# Editing a helical minibinder against African swine fever virus MGF 100-1R

The starting design is a 66-residue minibinder with four helices, set against a largely helical surface of protein MGF 100-1R from African swine fever virus. None of these binders has been made or assayed, so structures and outcomes alike are predictions.

Target sequence: MVRLFHNPIKCLFYRGSRKTREKKLRKSLKKLNFYHPPGDCCQIYRLLENVPGGTYFITENMTNELIMIVKDSVDKKIKSVKLNFYGSYIKIHQHYYINIYMYLMRYTQIYKYPLICFNKYSYCNS

Starting design: DFVDRLLPMFTEQNLKDMERNIDDLGDPDSPFLRRFIRLLREAKRNPSRRRRFRRFLRRLWRRFFQ

Predicted starting complex, target first:
């Protein structure tokens, strides 16, 4: 599948500039229950060692780019994709998504295993 | 099968977060997304509603993924 959106004409009726919409989208993603602020990568990898395959979350890399992390359910390796933005759309590789949940839906449709949200409260308790 | 994988991926907290995002962003696809949320909630609560949700998913898929 080459593209999910071919026609940007829907954007003609958006209010505000493209950059303003990108800023709003970035802020909204940081409010999600599965957004984790950047931290020590060794701590993150230790936490991910014990989660089930299909576990996912969003964080920022060293250059403050938003990325999605998934523990692959088949090979159990940690995979990442960069989240790029174009207005209110999320661009991942060569596809555009109207929100992160559309990407999650496509992901599970392609790879055939369920995804499990790694929410902020999963590892904080004692 | 796809519906069975999808329903647990969306907790009530995820749906509330999605509704907040729709309100914040004002996307022109907001009516489709609100209907998605409503039908997904119905399908989680009542298994007899899953057929309706599956039909809606086919429409949504054709619109956004083909």
């Amino acid at each position: 599948m080459v593209r999910l959106f071919h026609n940007p004409i829907k954007c003609l009726f958006y209010r505000g500039s493209r950059k303003t919409r990108e800023k709003k989208l970035r802020k909204s993603l940081k409010k999600l229950n599965f957004y984790h602020p950047p931290g020590d990568c060794c701590q993150i990898y230790r936490l991910l060692e014990n989660v089930p395959g299909g576990t996912y979350f969003i964080t920022e890399n060293m250059t403050n780019e938003l990325i999605m992390i998934v523990k692959d359910s088949v090979d159990k390796k940690i995979k990442s994709v960069k989240l790029n933005f174009y207005g209110s759309y999320i661009k991942i590789h060569q596809h555009y998504y109207i929100n992160i949940y559309m990407y999650l839906m496509r992901y599970t449709q392609i790879y055939k295993y369920p995804l499990i949200c790694f929410n902020k409260y999963s590892y904080c308790n004692s | 099968d796809f519906v069975d994988r999808l329903l647990p991926m969306f907790t009530e907290q995820n749906l509330k977060d999605m509704e907040r995002n729709i309100d914040d962003l004002g996307d022109p696809d907001s009516p489709f997304l609100r209907r998605f949320i409503r039908l997904l909630r119905e399908a989680k609560r009542n298994p007899s509603r899953r057929r309706r949700f599956r039909r809606f998913l086919r429409r949504l898929w054709r619109r956004f993924f083909q």

The interface centres on the target helix running from Y101 to Q109. Binder L6, F10, F36 and W61 gather around its M105, while binder F2 lies against its T108 and Q109. The binder's helix 1 also reaches the target loop at K112 to L115, helix 2 follows target K24 to N33, and helix 4 covers target I98 and M102.

Each mutant is built on and compared with the reference, meaning the best design so far.

## P8R

P8R is predicted to be strongly advantageous and becomes the reference. The proline in helix 1 has no stable contact with the target, whereas arginine rests against target P114. Proline lacks the backbone NH that a helix uses for hydrogen bonding, so its removal may matter more than the particular replacement.

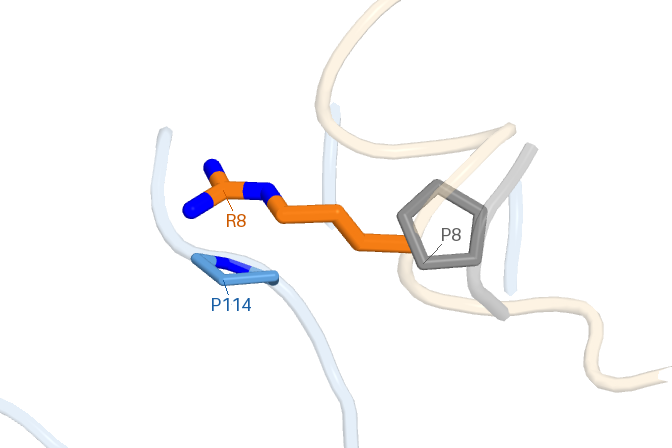
P8R beside target P114, with the old side chain gray, the new one orange and target residues blue. Each close-up shows one of several predicted models, with close polar atoms joined by dashes; only those that persist from model to model count as bonds in the text.

## F2T

With F2T, the modelled interaction gets much weaker. The helix 1 phenylalanine covers target T108 and Q109, a surface that a small, β-branched threonine probably cannot span. The mutant cannot be placed reliably, so its contacts are unknown.

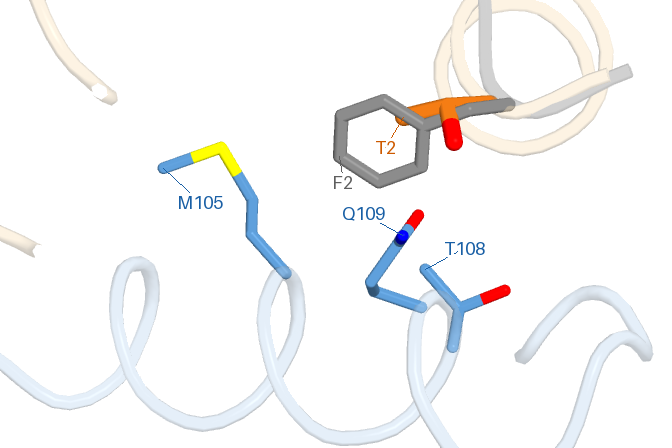
F2T laid onto the earlier design's pose, near target M105, T108 and Q109.

## L6F

L6F is predicted to be severely damaging. Leucine in helix 1 sits against target M105, and the mutant has no dependable binding geometry. A rigid ring may be too bulky for a spot already surrounded by aromatic side chains.

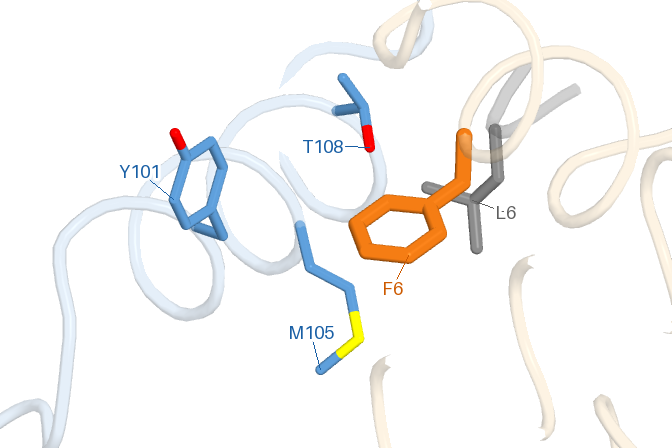
L6F with target Y101, M105 and T108.

## L33I

L33I is predicted to be tolerated, without a gain, so leucine stays. Either isomer reaches target I98 from helix 3, suggesting that both supply enough nonpolar surface. A new backbone hydrogen bond from binder L25 to target R21 brings no evident benefit.

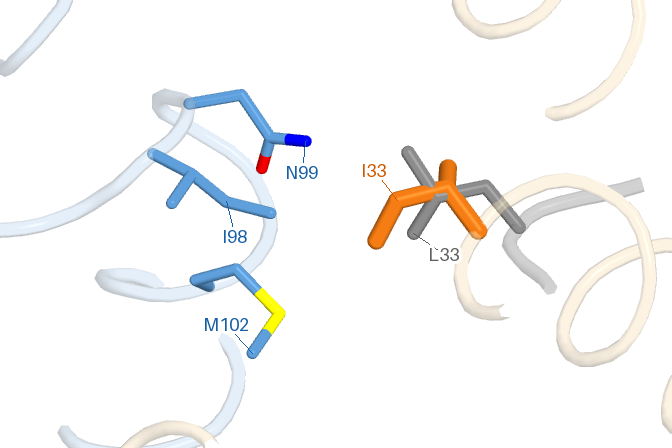
L33I with target I98, N99 and M102.

## L40V

The modelled interaction gets stronger with L40V, which is carried forward. Neither side chain at this helix 3 position steadily touches the target. Elsewhere, binder M9 trades target T108 for M105, and binder N14 gains a hydrogen bond to target N33. The smaller valine may act indirectly, by changing how the binder's helices settle together.

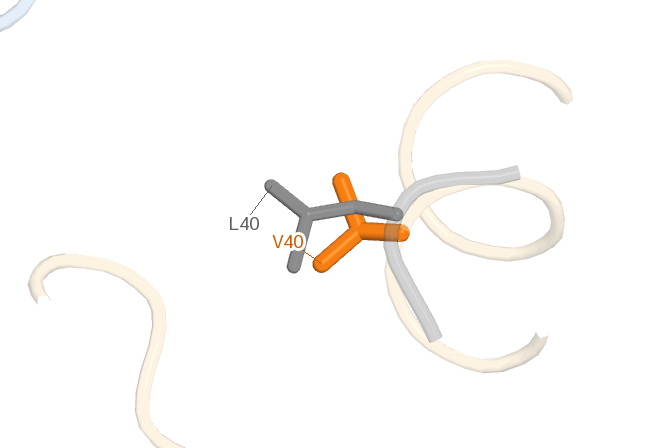
L40V, with no target residue close enough to draw.

## R20A

R20A leaves the modelled interaction about as strong and is not kept. Arginine in helix 2 hydrogen-bonds to the backbone of target K31, while alanine has no lasting contact. The binder also shifts: among other changes, its M9 replaces R8 against target P114, and its N21 meets target L32. These adjustments may offset the loss, or the bond may simply be worth little.

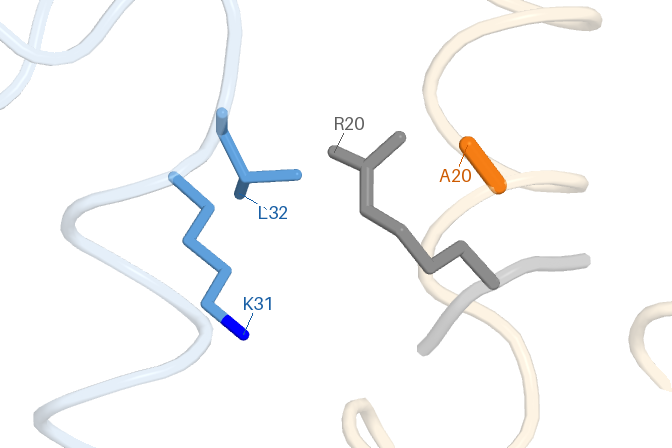
R20A with target K31 and L32.

## N21L

N21L is predicted to be advantageous and joins the reference. Asparagine in helix 2 only grazes target S28, but leucine nestles against S28, N99 and Y101. Binder D24 gains a hydrogen bond to target S28, while binder L60 leaves target M105. The benefit may come from removing a polar amide that has no good partner, more than from added bulk.

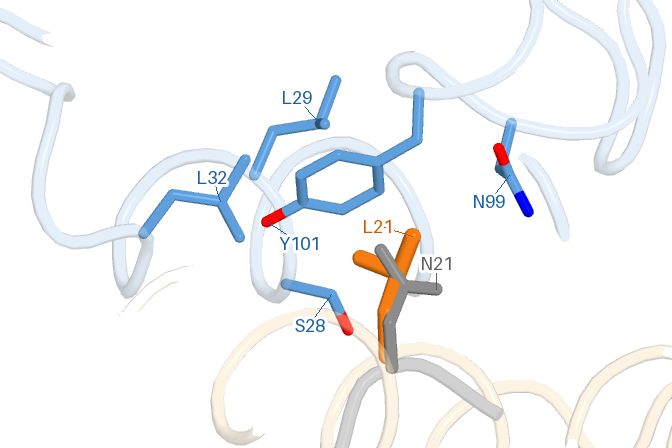
N21L with target S28, L32, N99 and Y101.

## D24E

Predicted binding is essentially unchanged by D24E, and aspartate stays. Both acids in helix 2 make a salt bridge with target K31, a hydrogen bond to S28 and a backbone hydrogen bond to K24. The site appears to accommodate the extra methylene, although a few contacts change elsewhere.

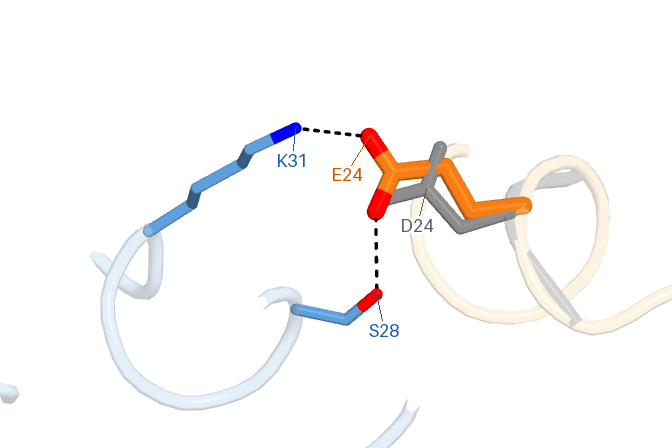
D24E with target S28 and K31.

## R20H

R20H is predicted to be tolerated but does not displace the reference. Histidine gives up both arginine's packing against target K31 and its hydrogen bond to that residue's backbone. Together with the alanine result, this suggests that those contacts are dispensable.

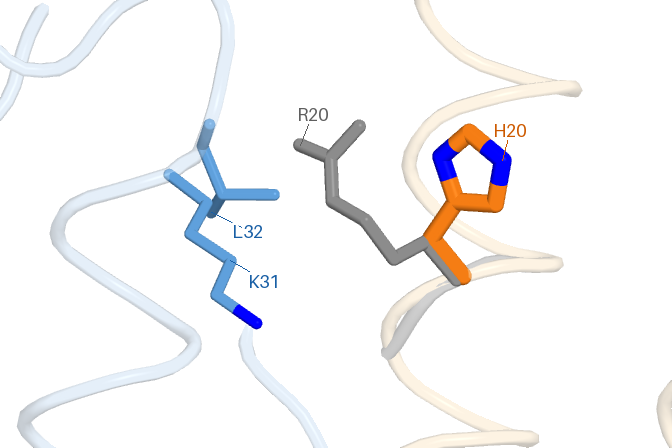
R20H with target K31 and L32.

## F2Y

The modelled interaction holds steady with F2Y, so phenylalanine is retained. Tyrosine still covers target T108 and Q109 and adds a hydrogen bond to the backbone of target M105, while binder W61 loses contact with that methionine. Set beside the threonine result, this points to the ring as the useful feature.

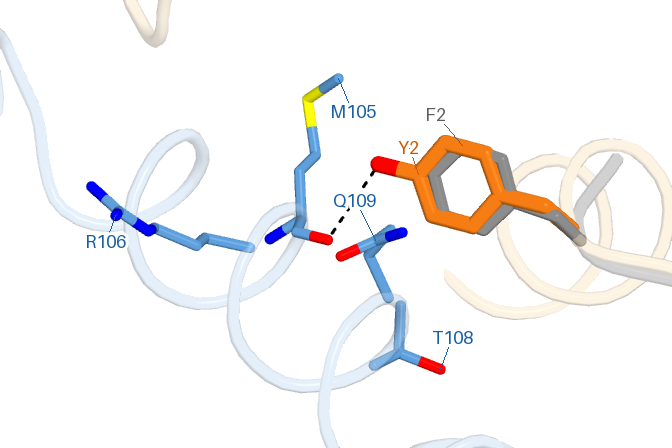
F2Y with target M105, T108 and Q109.

## P28V

P28V comes out neutral in the prediction and is left behind. The proline, in a binder loop, leans on target Y14, and valine lets that contact go. This patch probably contributes little.

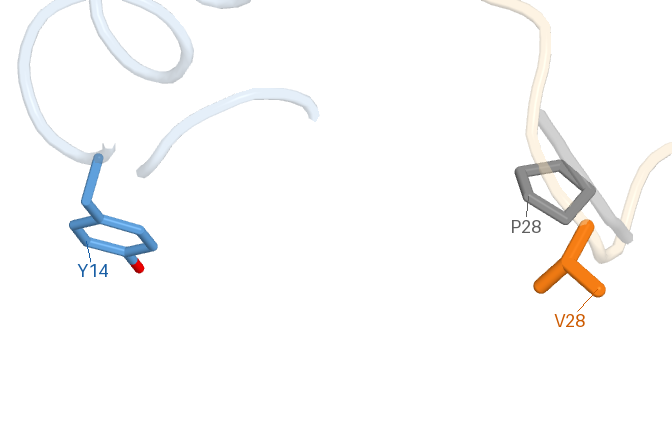
P28V with target Y14.

## R62H

R62H makes no appreciable difference to predicted binding, and the reference stands. Arginine in helix 4 merely brushes target R3, and histidine finds no stable partner, so there seems to be little to lose.

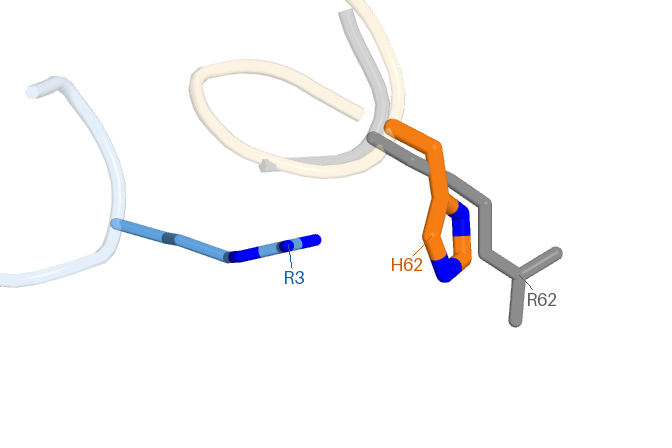
R62H with target R3.

## N14R

N14R makes the modelled interaction far weaker. In the reference, this helix 2 asparagine hydrogen-bonds to target Y56 and lies against Y101. The mutant's placement is too uncertain to read contacts from, but a long, charged arginine plausibly fails to fit a site that suits a compact, neutral amide.

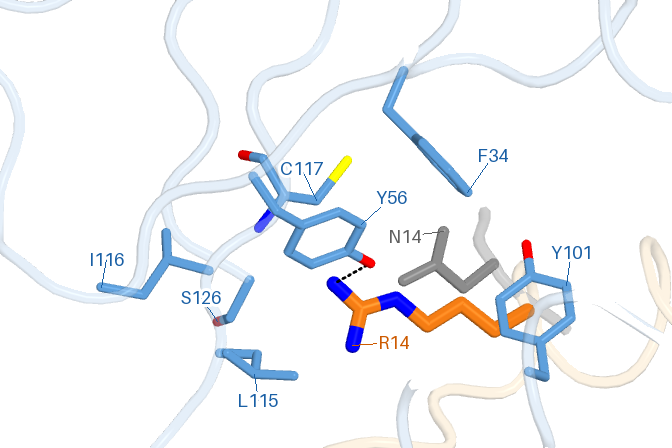
N14R with target F34, Y56, Y101 and L115.

## D24W

D24W is predicted to be damaging. Tryptophan spreads over target K24, K27 and S28 and hydrogen-bonds to the K24 backbone, but forfeits the salt bridge to K31 and the hydrogen bond to S28. Binder L21 also comes away from target S28. Since glutamate keeps both polar links and is tolerated, the added surface is probably a poor exchange for a carboxylate.

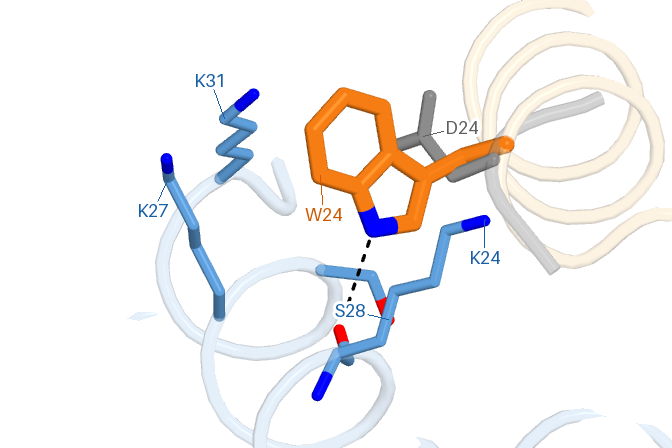
D24W with target K24, K27, S28 and K31.

## R8Y

With R8Y, predicted binding stays level, and arginine remains. Tyrosine keeps the contact with target P114 and extends to I116. That such different side chains do equally well supports the idea that the earlier gain comes from removing proline, or from a P114 contact that either can make.

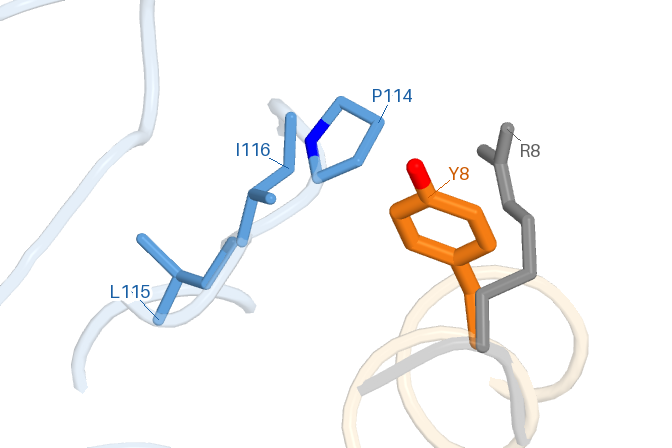
R8Y with target P114, L115 and I116.

## Q66G

Q66G is predicted to be tolerated, though it is not adopted. The binder's terminal glutamine rests on target R3, and glycine drops this contact. Chain ends are often mobile, which may explain why the loss goes unnoticed.

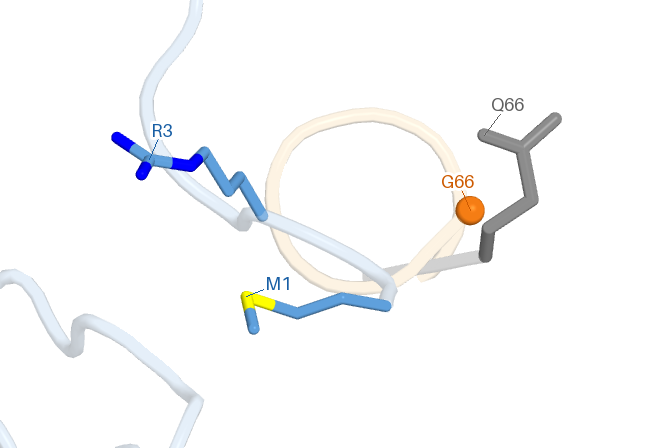
Q66G with target M1 and R3.

## L21A

L21A leaves the modelled interaction much the same, so the reference keeps leucine. Alanine only skims target S28 and no longer reaches N99 or Y101, and binder D24 loses its hydrogen bond to target S28. The contacts alone do not explain this tolerance, but it fits the view that replacing asparagine matters more than filling the space.

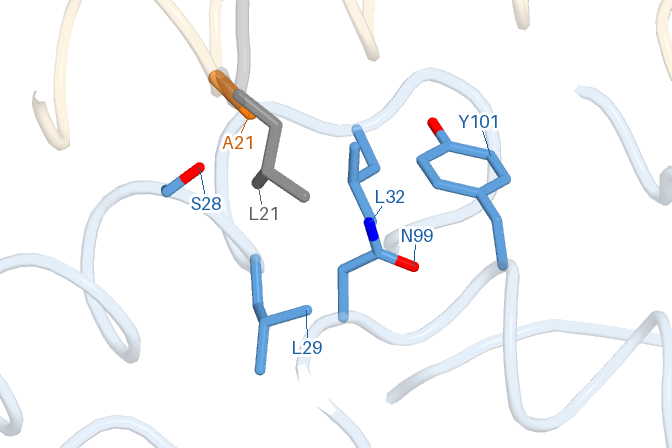
L21A with target S28, L32, N99 and Y101.

## F64L

The modelled interaction gets weaker with F64L. Phenylalanine in helix 4 presses on target I98, whereas leucine meets target F5 instead. Binder L60 also loses target M102, and binder Q66 loses target R3. The ring may help to seat this whole end of the binder.

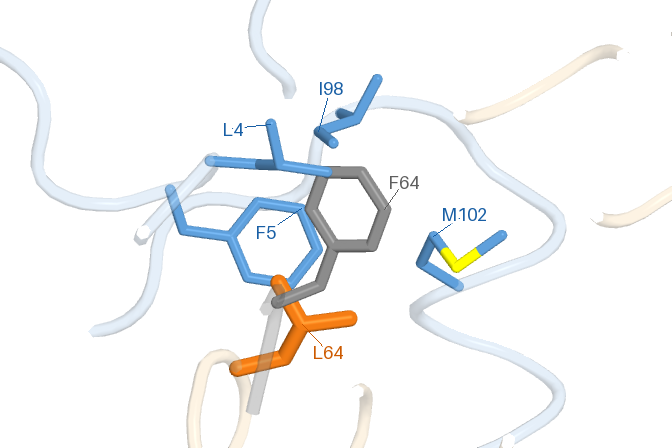
F64L with target L4, F5, I98 and M102.

## The final design

The best design overall combines P8R, L40V and N21L. Its modelled interaction is much stronger than that of the starting design, and its interface is predicted with confidence.

Final sequence: DFVDRLLRMFTEQNLKDMERLIDDLGDPDSPFLRRFIRLVREAKRNPSRRRRFRRFLRRLWRRFFQ

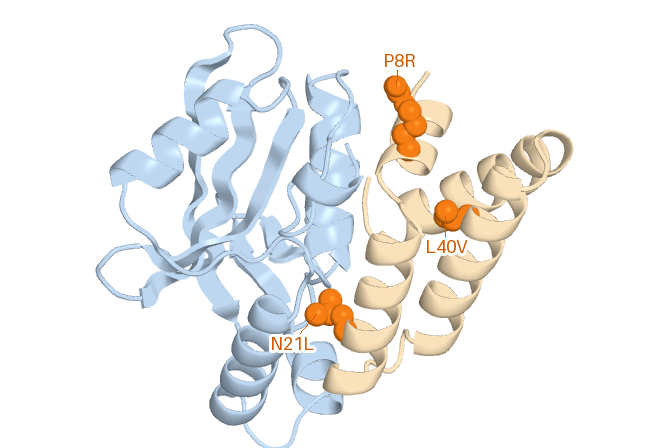
The final complex, with the target pale blue, the binder pale orange and the side chains that differ from the start as orange spheres.

## What this target wants from a binder

The predictions favor hydrophobic cover over the target surface from I98 to Q109, with close attention to shape. On the binder, that means an aromatic ring at position 2, leucine over phenylalanine at 6, and phenylalanine over leucine at 64. Binder M9, F10, F36, W61 and F65 also line this surface, although no edit tests them.

Along binder helix 2, the favored pattern is a compact asparagine at 14 facing target Y56, a nonpolar residue at 21, and an acid at 24 paired with target K31. Within the scaffold, the predictions prefer arginine or tyrosine to proline at 8, and valine to leucine at 40. Binder positions 20, 28, 33, 62 and 66 accept the replacements tried without improving.

The changes to avoid, on these predictions, are giving up the rings at binder positions 2 and 64, adding bulk at 6 or a long charged side chain at 14, and trading the acid at 24 for a large aromatic group.